Designing a minibinder against a bacterial ferredoxin

The target is the ferredoxin subunit of a non-heme iron oxygenase from Alphaproteobacteria. The site is made mostly of loops, with a little strand and helix, and a 70-residue minibinder meets it with its first and third helices.

Target sequence: MALTGNWVRVAAIDEIAAGSALGVTVGDLNLAIYHLDDGRVFCTDNICTHAFALLTDGWMEGTTIECPLHAGQFDVCTGKGLGAPIEEDLKSFPVRVEGGEIMVEIAN

Starting binder: PSERERRRMFLRGMRLYLKQKPDMSRAEIEETMREAERIVEGLSSEQLMLLAAFMRKNGSLDGFEERYLQ

A model of the two together, with the target as the first chain:
């Protein structure tokens, strides 16, 4: 599996403690990068689909991120909303970690 | 987070959302944010959700106060 397409380096993995998330800006996009306790890394839009909160200001437990404004929850691995009040999933982005660097694929 | 903090989070997120829109100038974003800052001060959490939906659907705050805050 080679890196082809529009892959962008967004952060070093050691910038994000395990169990934590980091907001990054790529062009005009604000993305949430999740570093799970088990070492996996995922990426979604950072702006909650229910309101305009940033998910990285919220609370992560396991694979669940909770929006700080309305307690809406998402699965960080897929972007899927996990019930009310969420009606729309987050956009999820492919992630690769190479040489300690987190790469995210941005579609045009 | 207090109600004031929730409104600040909402406004920060709205600004970032507007910056992603290709058809808004910096001046238009700032004007929209100035109006949003005024409007959200009196809104309940439910009304903030209505504002977010309205903004996403219409691309502006025009008509929100007339429809929801009369």
């Amino acid at each position: 599996m080679a890196l082809t397409g529009n892959w962008v380096r967004v952060a070093a993995i050691d910038e994000i403690a395990a169990g934590s998330a980091l907001g990054v800006t790529v062009g005009d996009l604000n993305l949430a990068i999740y570093h799970l306790d088990d070492g996996r890394v995922f990426c979604t839009d950072n702006i909650c689909t229910h309101a305009f909160a940033l998910l990285t200001d919220g609370w992560m437990e396991g694979t669940t991120i909770e929006c700080p404004l309305h307690a809406g929850q998402f699965d960080v691995c897929t972007g899927k909303g996990l019930g009310a009040p969420i009606e729309e999933d987050l956009k999820s982005f492919p992630v690769r970690v190479e040489g300690g660097e987190i790469m995210v694929e941005i579609a045009n | 987070p207090s109600e004031r903090e929730r409104r600040r989070m909402f406004l920060r997120g709205m600004r970032l959302y507007l910056k992603q829109k290709p058809d808004m100038s910096r001046a238009e974003i700032e004007e929209t944010m100035r109006e949003a800052e005024r409007i959200v001060e009196g809104l309940s959490s439910e009304q903030l959700m209505l504002l977010a939906a309205f903004m996403r659907k219409n691309g502006s705050l025009d008509g929100f106060e007339e429809r929801y805050l009369q």

Every structure here is a model, and every statement about binding is a prediction computed from it, with nothing measured. Each variant is built on the best design so far, called the parent, and compared with it. Substitutions always refer to the binder.

1. What is the verdict on R12E with G13R? It is predicted to be highly detrimental. In the parent's first helix, R12 lies against target L54 and forms a salt bridge with D57, while G13 makes a backbone hydrogen bond to target F52. The variant cannot be placed reliably. Charge repulsion at D57 and crowding near F52 are both plausible causes.

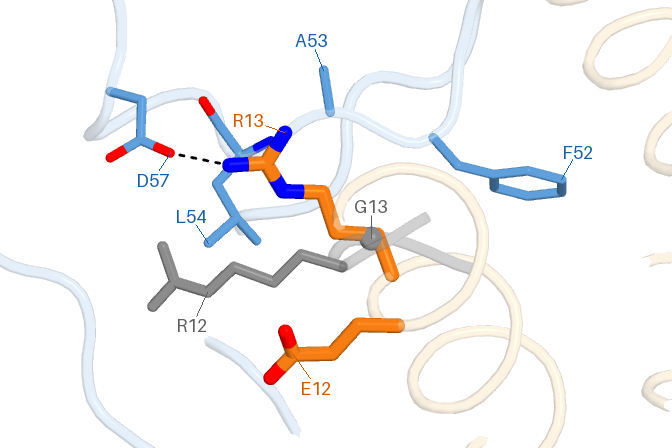
G13R and R12E near target F52, A53, L54 and D57, with old side chains gray, new ones orange and target residues blue. Only one of the repeated predictions is pictured each time, with dashes for its possible hydrogen bonds; the text goes by what most predictions agree on, which may be fewer bonds.

2. Is S45N predicted to improve on the parent? No, the two are roughly equal. In the third helix, serine only grazes target H70, and asparagine grazes both L69 and H70. Binder R6 loses its hydrogen bond to the target's L69 backbone. The parent stays.

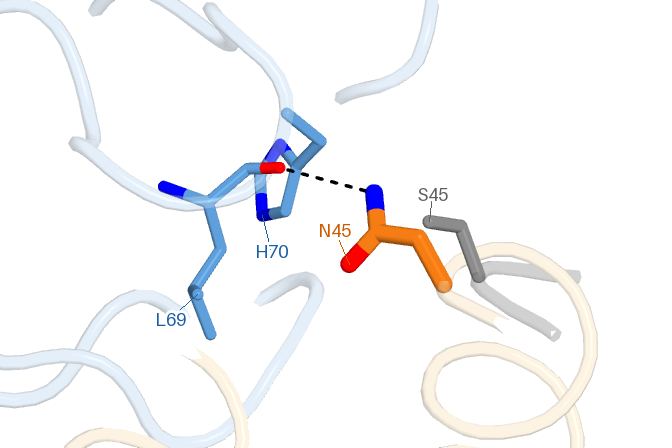
S45N beside target L69 and H70.

3. Does the binder attach better after Q20D and M49E? No, it is expected to attach less well. Q20, in the first helix, rests on target L29, and M49, in the third, on H50 and H70. The model finds no dependable placement for the variant. Burying either new acid could be costly, but their effects cannot be separated.

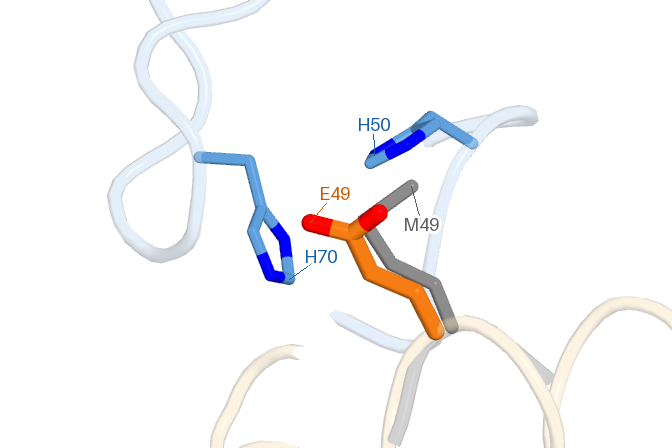
M49E beside target H50 and H70.

4. What is the verdict on M9L with M55Y? The prediction is neutral. In the first helix, leucine keeps methionine's contacts with target P68 and L69 and also reaches D57. In the third, tyrosine meets target F52 as methionine does. The new side chains seem to do much the same job, and neither is kept.

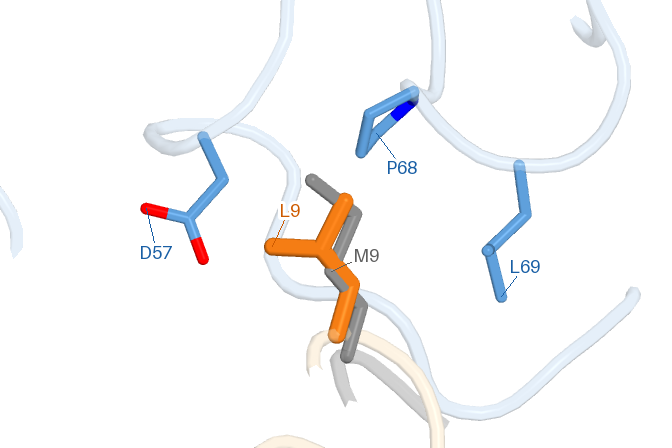
M9L with target D57, P68 and L69.

5. Does G13A improve on the parent? Yes, it is a predicted improvement. Glycine's backbone hydrogen bond gives way to alanine nestling against target F52, A53 and L54, and binder A52 gains contact with target A51. The added methyl group probably fills a small hollow, and alanine also favors a helix. This variant becomes the parent.

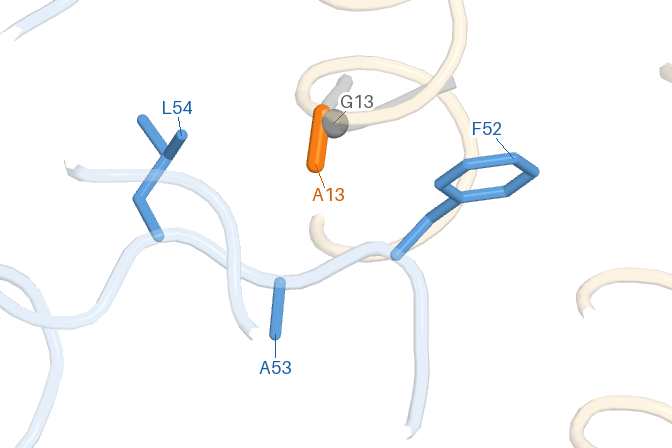
G13A with target F52, A53 and L54.

6. Is attachment better after R12K and A13I? No, it is predicted to be much weaker. Isoleucine keeps alanine's contacts and reaches target I47, but lysine holds neither L54 nor D57. Binder M9 leaves target P68 and binder L16 leaves L54, although binder Q20 gains hydrogen bonds to N30. The branched isoleucine may push the helix out of position, but both substitutions could contribute.

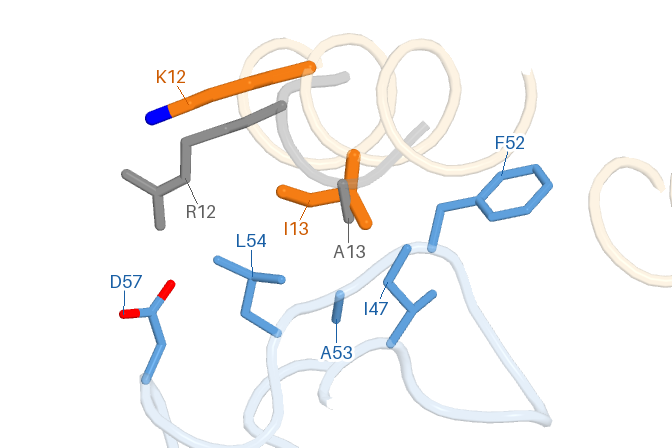
A13I and R12K with target I47, F52, A53, L54 and D57.

7. What is the verdict on L16T? It is detrimental in the prediction. Leucine, in the first helix, lies against target N30 and L54, and threonine touches both plus I47. Binder Q20 gains a hydrogen bond to the target's N30 backbone, while binder A52 loses target A51. Despite the new contacts, the smaller, more polar threonine may cover this patch less well.

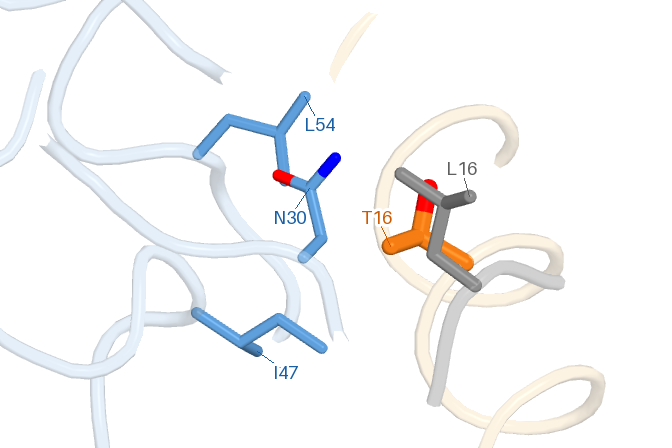
L16T with target N30, I47 and L54.

8. Is F10L a predicted improvement? No, it is a step backward. In the parent's first helix, phenylalanine spans target F52 and L69. Leucine reaches only F52, and binder A52 again loses target A51. The broad ring appears better suited to bridging these hydrophobic side chains.

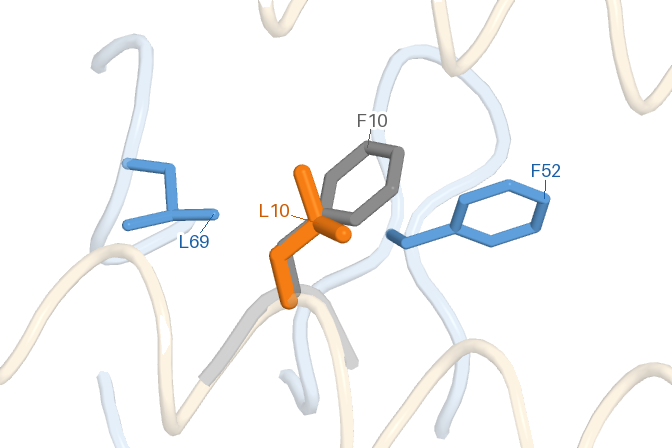
F10L with target F52 and L69.

9. Does the binder attach better with R6F and R56K? No, the model has it attaching less well. Phenylalanine meets target L69 as arginine does. In the third helix, K56 preserves R56's contact with target F52 and its hydrogen bond to the C48 backbone, while trading close packing with T49 for a hydrogen bond to its backbone. Binder Q20 also bonds to the target's N30 backbone. These contacts do not explain the decline.

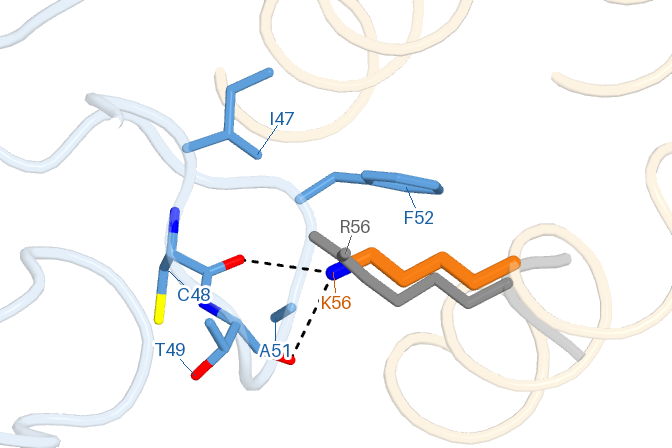
R56K with target I47, C48, T49, A51 and F52.

10. What is the verdict on A13R with M49H? The computed effect is strongly detrimental. In the parent, A13 sits against target F52, A53 and L54, and M49 against H50 and H70. The variant has no trustworthy bound position. As in variant 1, arginine may be too large for position 13, though it again has a companion substitution.

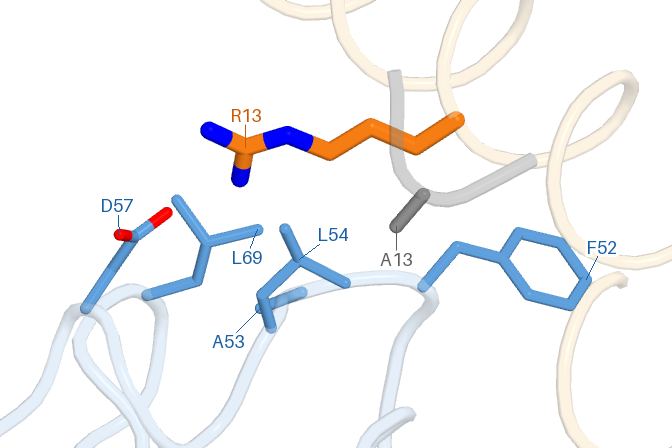
A13R with target F52, A53, L54, D57 and L69.

11. Do R12K and M49A improve on the parent? Yes, an improvement is predicted. Lysine retains arginine's contact with target L54 and the salt bridge to D57, which points to isoleucine as the likelier problem in variant 6. Methionine lies against target H50 and H70, whereas alanine only brushes them and A51. Binder Q20 gains a hydrogen bond to the target's N30 backbone. Less bulk at 49 may let the helix settle, but neither substitution can be credited alone. Both are carried forward.

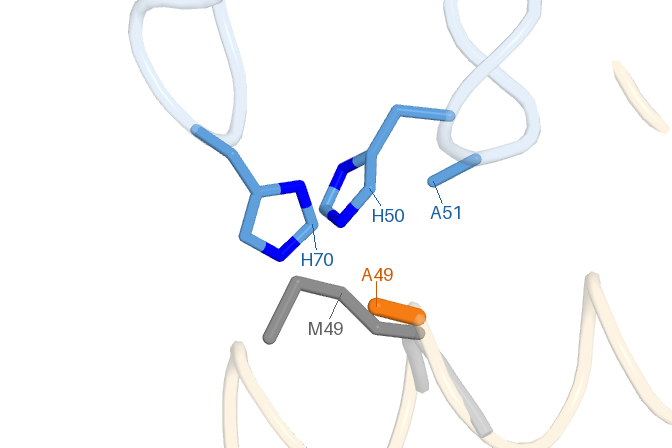
M49A with target H50, A51 and H70.

12. Is attachment better after M9S and S45Q? No, it is expected to be far poorer. Serine gives up methionine's hold on target P68 and L69 and merely skims F52. In this parent, S45 hydrogen-bonds to target H70 through both backbone and side chain, and glutamine keeps only the backbone bond. Binder K12 loses its salt bridge to D57, and binder R56 its contact with F52. Either substitution could loosen the interface.

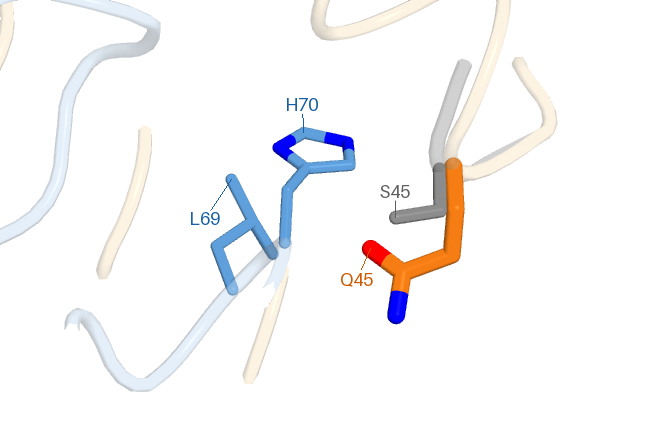
S45Q beside target L69 and H70.

13. What is the verdict on M9E with F10Y? It is predicted to be very detrimental. The parent's M9 and F10 together cover target F52, P68 and L69, but the variant's placement is uncertain. A charge and a hydroxyl group probably suit this nonpolar surface poorly, and glutamate may also be repelled by target D57.

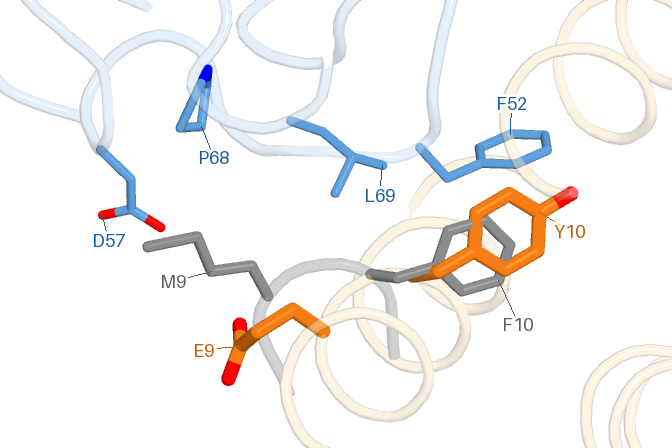
M9E and F10Y with target F52, D57, P68 and L69.

14. Are S45N and M55Y an improvement on the parent? Yes, they are predicted to be. Asparagine keeps serine's hydrogen bonds to target H70, presses against that residue and adds a bond to the L69 backbone. Tyrosine takes over methionine's contact with target F52, and binder R56 gains a bond to the T49 backbone. Both substitutions appear in the neutral variants 2 and 4, so the benefit may depend on their pairing or on the changed parent. Both are kept.

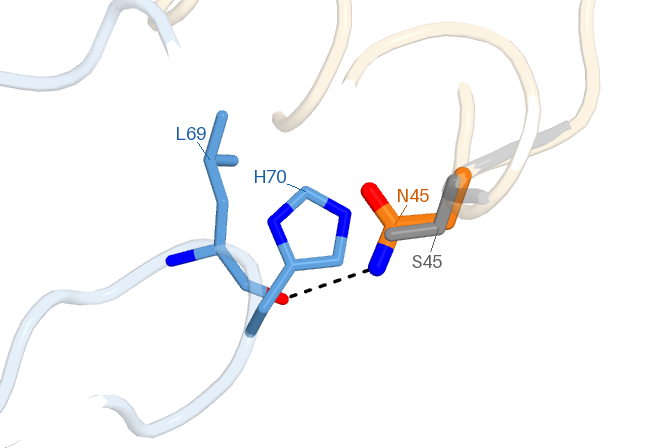
S45N with target L69 and H70.

15. Does the binder attach better after L16M and A49L? No, predicted attachment falls sharply. Methionine meets target N30 and L54 as leucine does, and L49 rests against H50 and H70, which alanine only brushes. However, binder N45 loses its side-chain bond to H70, and binder R56 its bond to the T49 backbone. Bulk at 49 may prop the third helix away, though L16M could share the blame.

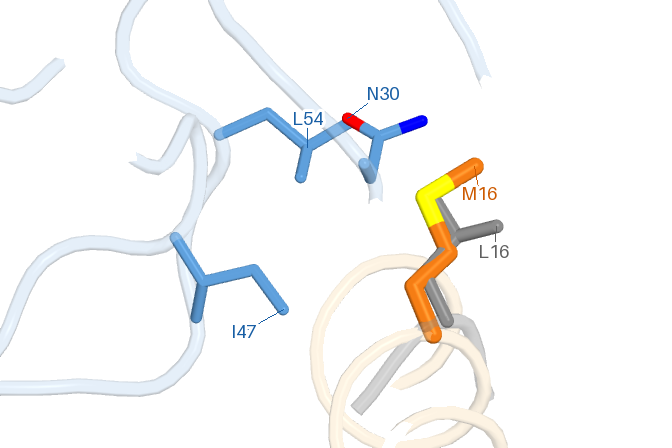
L16M with target N30, I47 and L54.

16. What is the verdict on N45S with A49D? The prediction is strongly detrimental. Aspartate goes beyond alanine's light touch to lie against target H70 and hydrogen-bond to it, but serine keeps none of asparagine's contacts with L69 and H70. Binder F10 loses target L69, and binder R56 its bond to the T49 backbone. Serine reaches H70 in an earlier parent, so aspartate may be displacing it here.

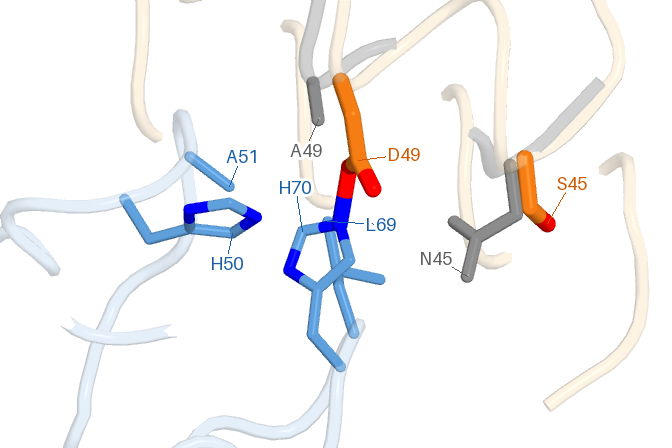
A49D and N45S with target H50, A51, L69 and H70.

The best design is variant 14, which carries R12K, G13A, S45N, M49A and M55Y. It is predicted to bind far better than the starting design, with a confidently modelled interface.

Final binder: PSERERRRMFLKAMRLYLKQKPDMSRAEIEETMREAERIVEGLSNEQLALLAAFYRKNGSLDGFEERYLQ

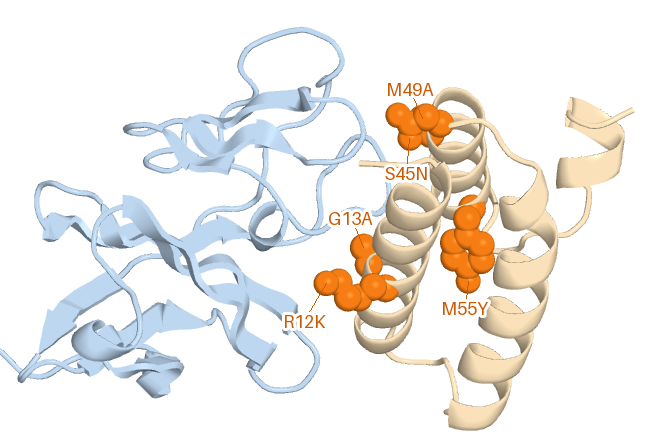
The final complex, with the target pale blue, the binder pale orange and side chains that differ from the start as orange spheres.

The predictions favor a binder that surrounds target F52, here with F10, A13, M14 and Y17 from the first helix and A52, Y55 and R56 from the third. Alanine at 13 has the clearest support, since it helps on its own and every variant with a larger residue there fares much worse. Phenylalanine is preferred to leucine at 10, and leucine to threonine at 16. Position 9 appears to need a hydrophobic side chain against target P68 and L69.

Around this core, the models favor a positive residue at 12 facing target D57, glutamine at 20 beside L29 and N30, and arginine at 56 bonding to the C48 and T49 backbone. Near target H70, they favor asparagine at 45 with a small residue at 49. These preferences are less certain because they come from paired substitutions. On the same evidence, avoid bulk at 13 and 49, serine at 9, and acids at 9, 12, 20 and 49. An added contact does not ensure better predicted binding, especially when neighboring residues lose theirs.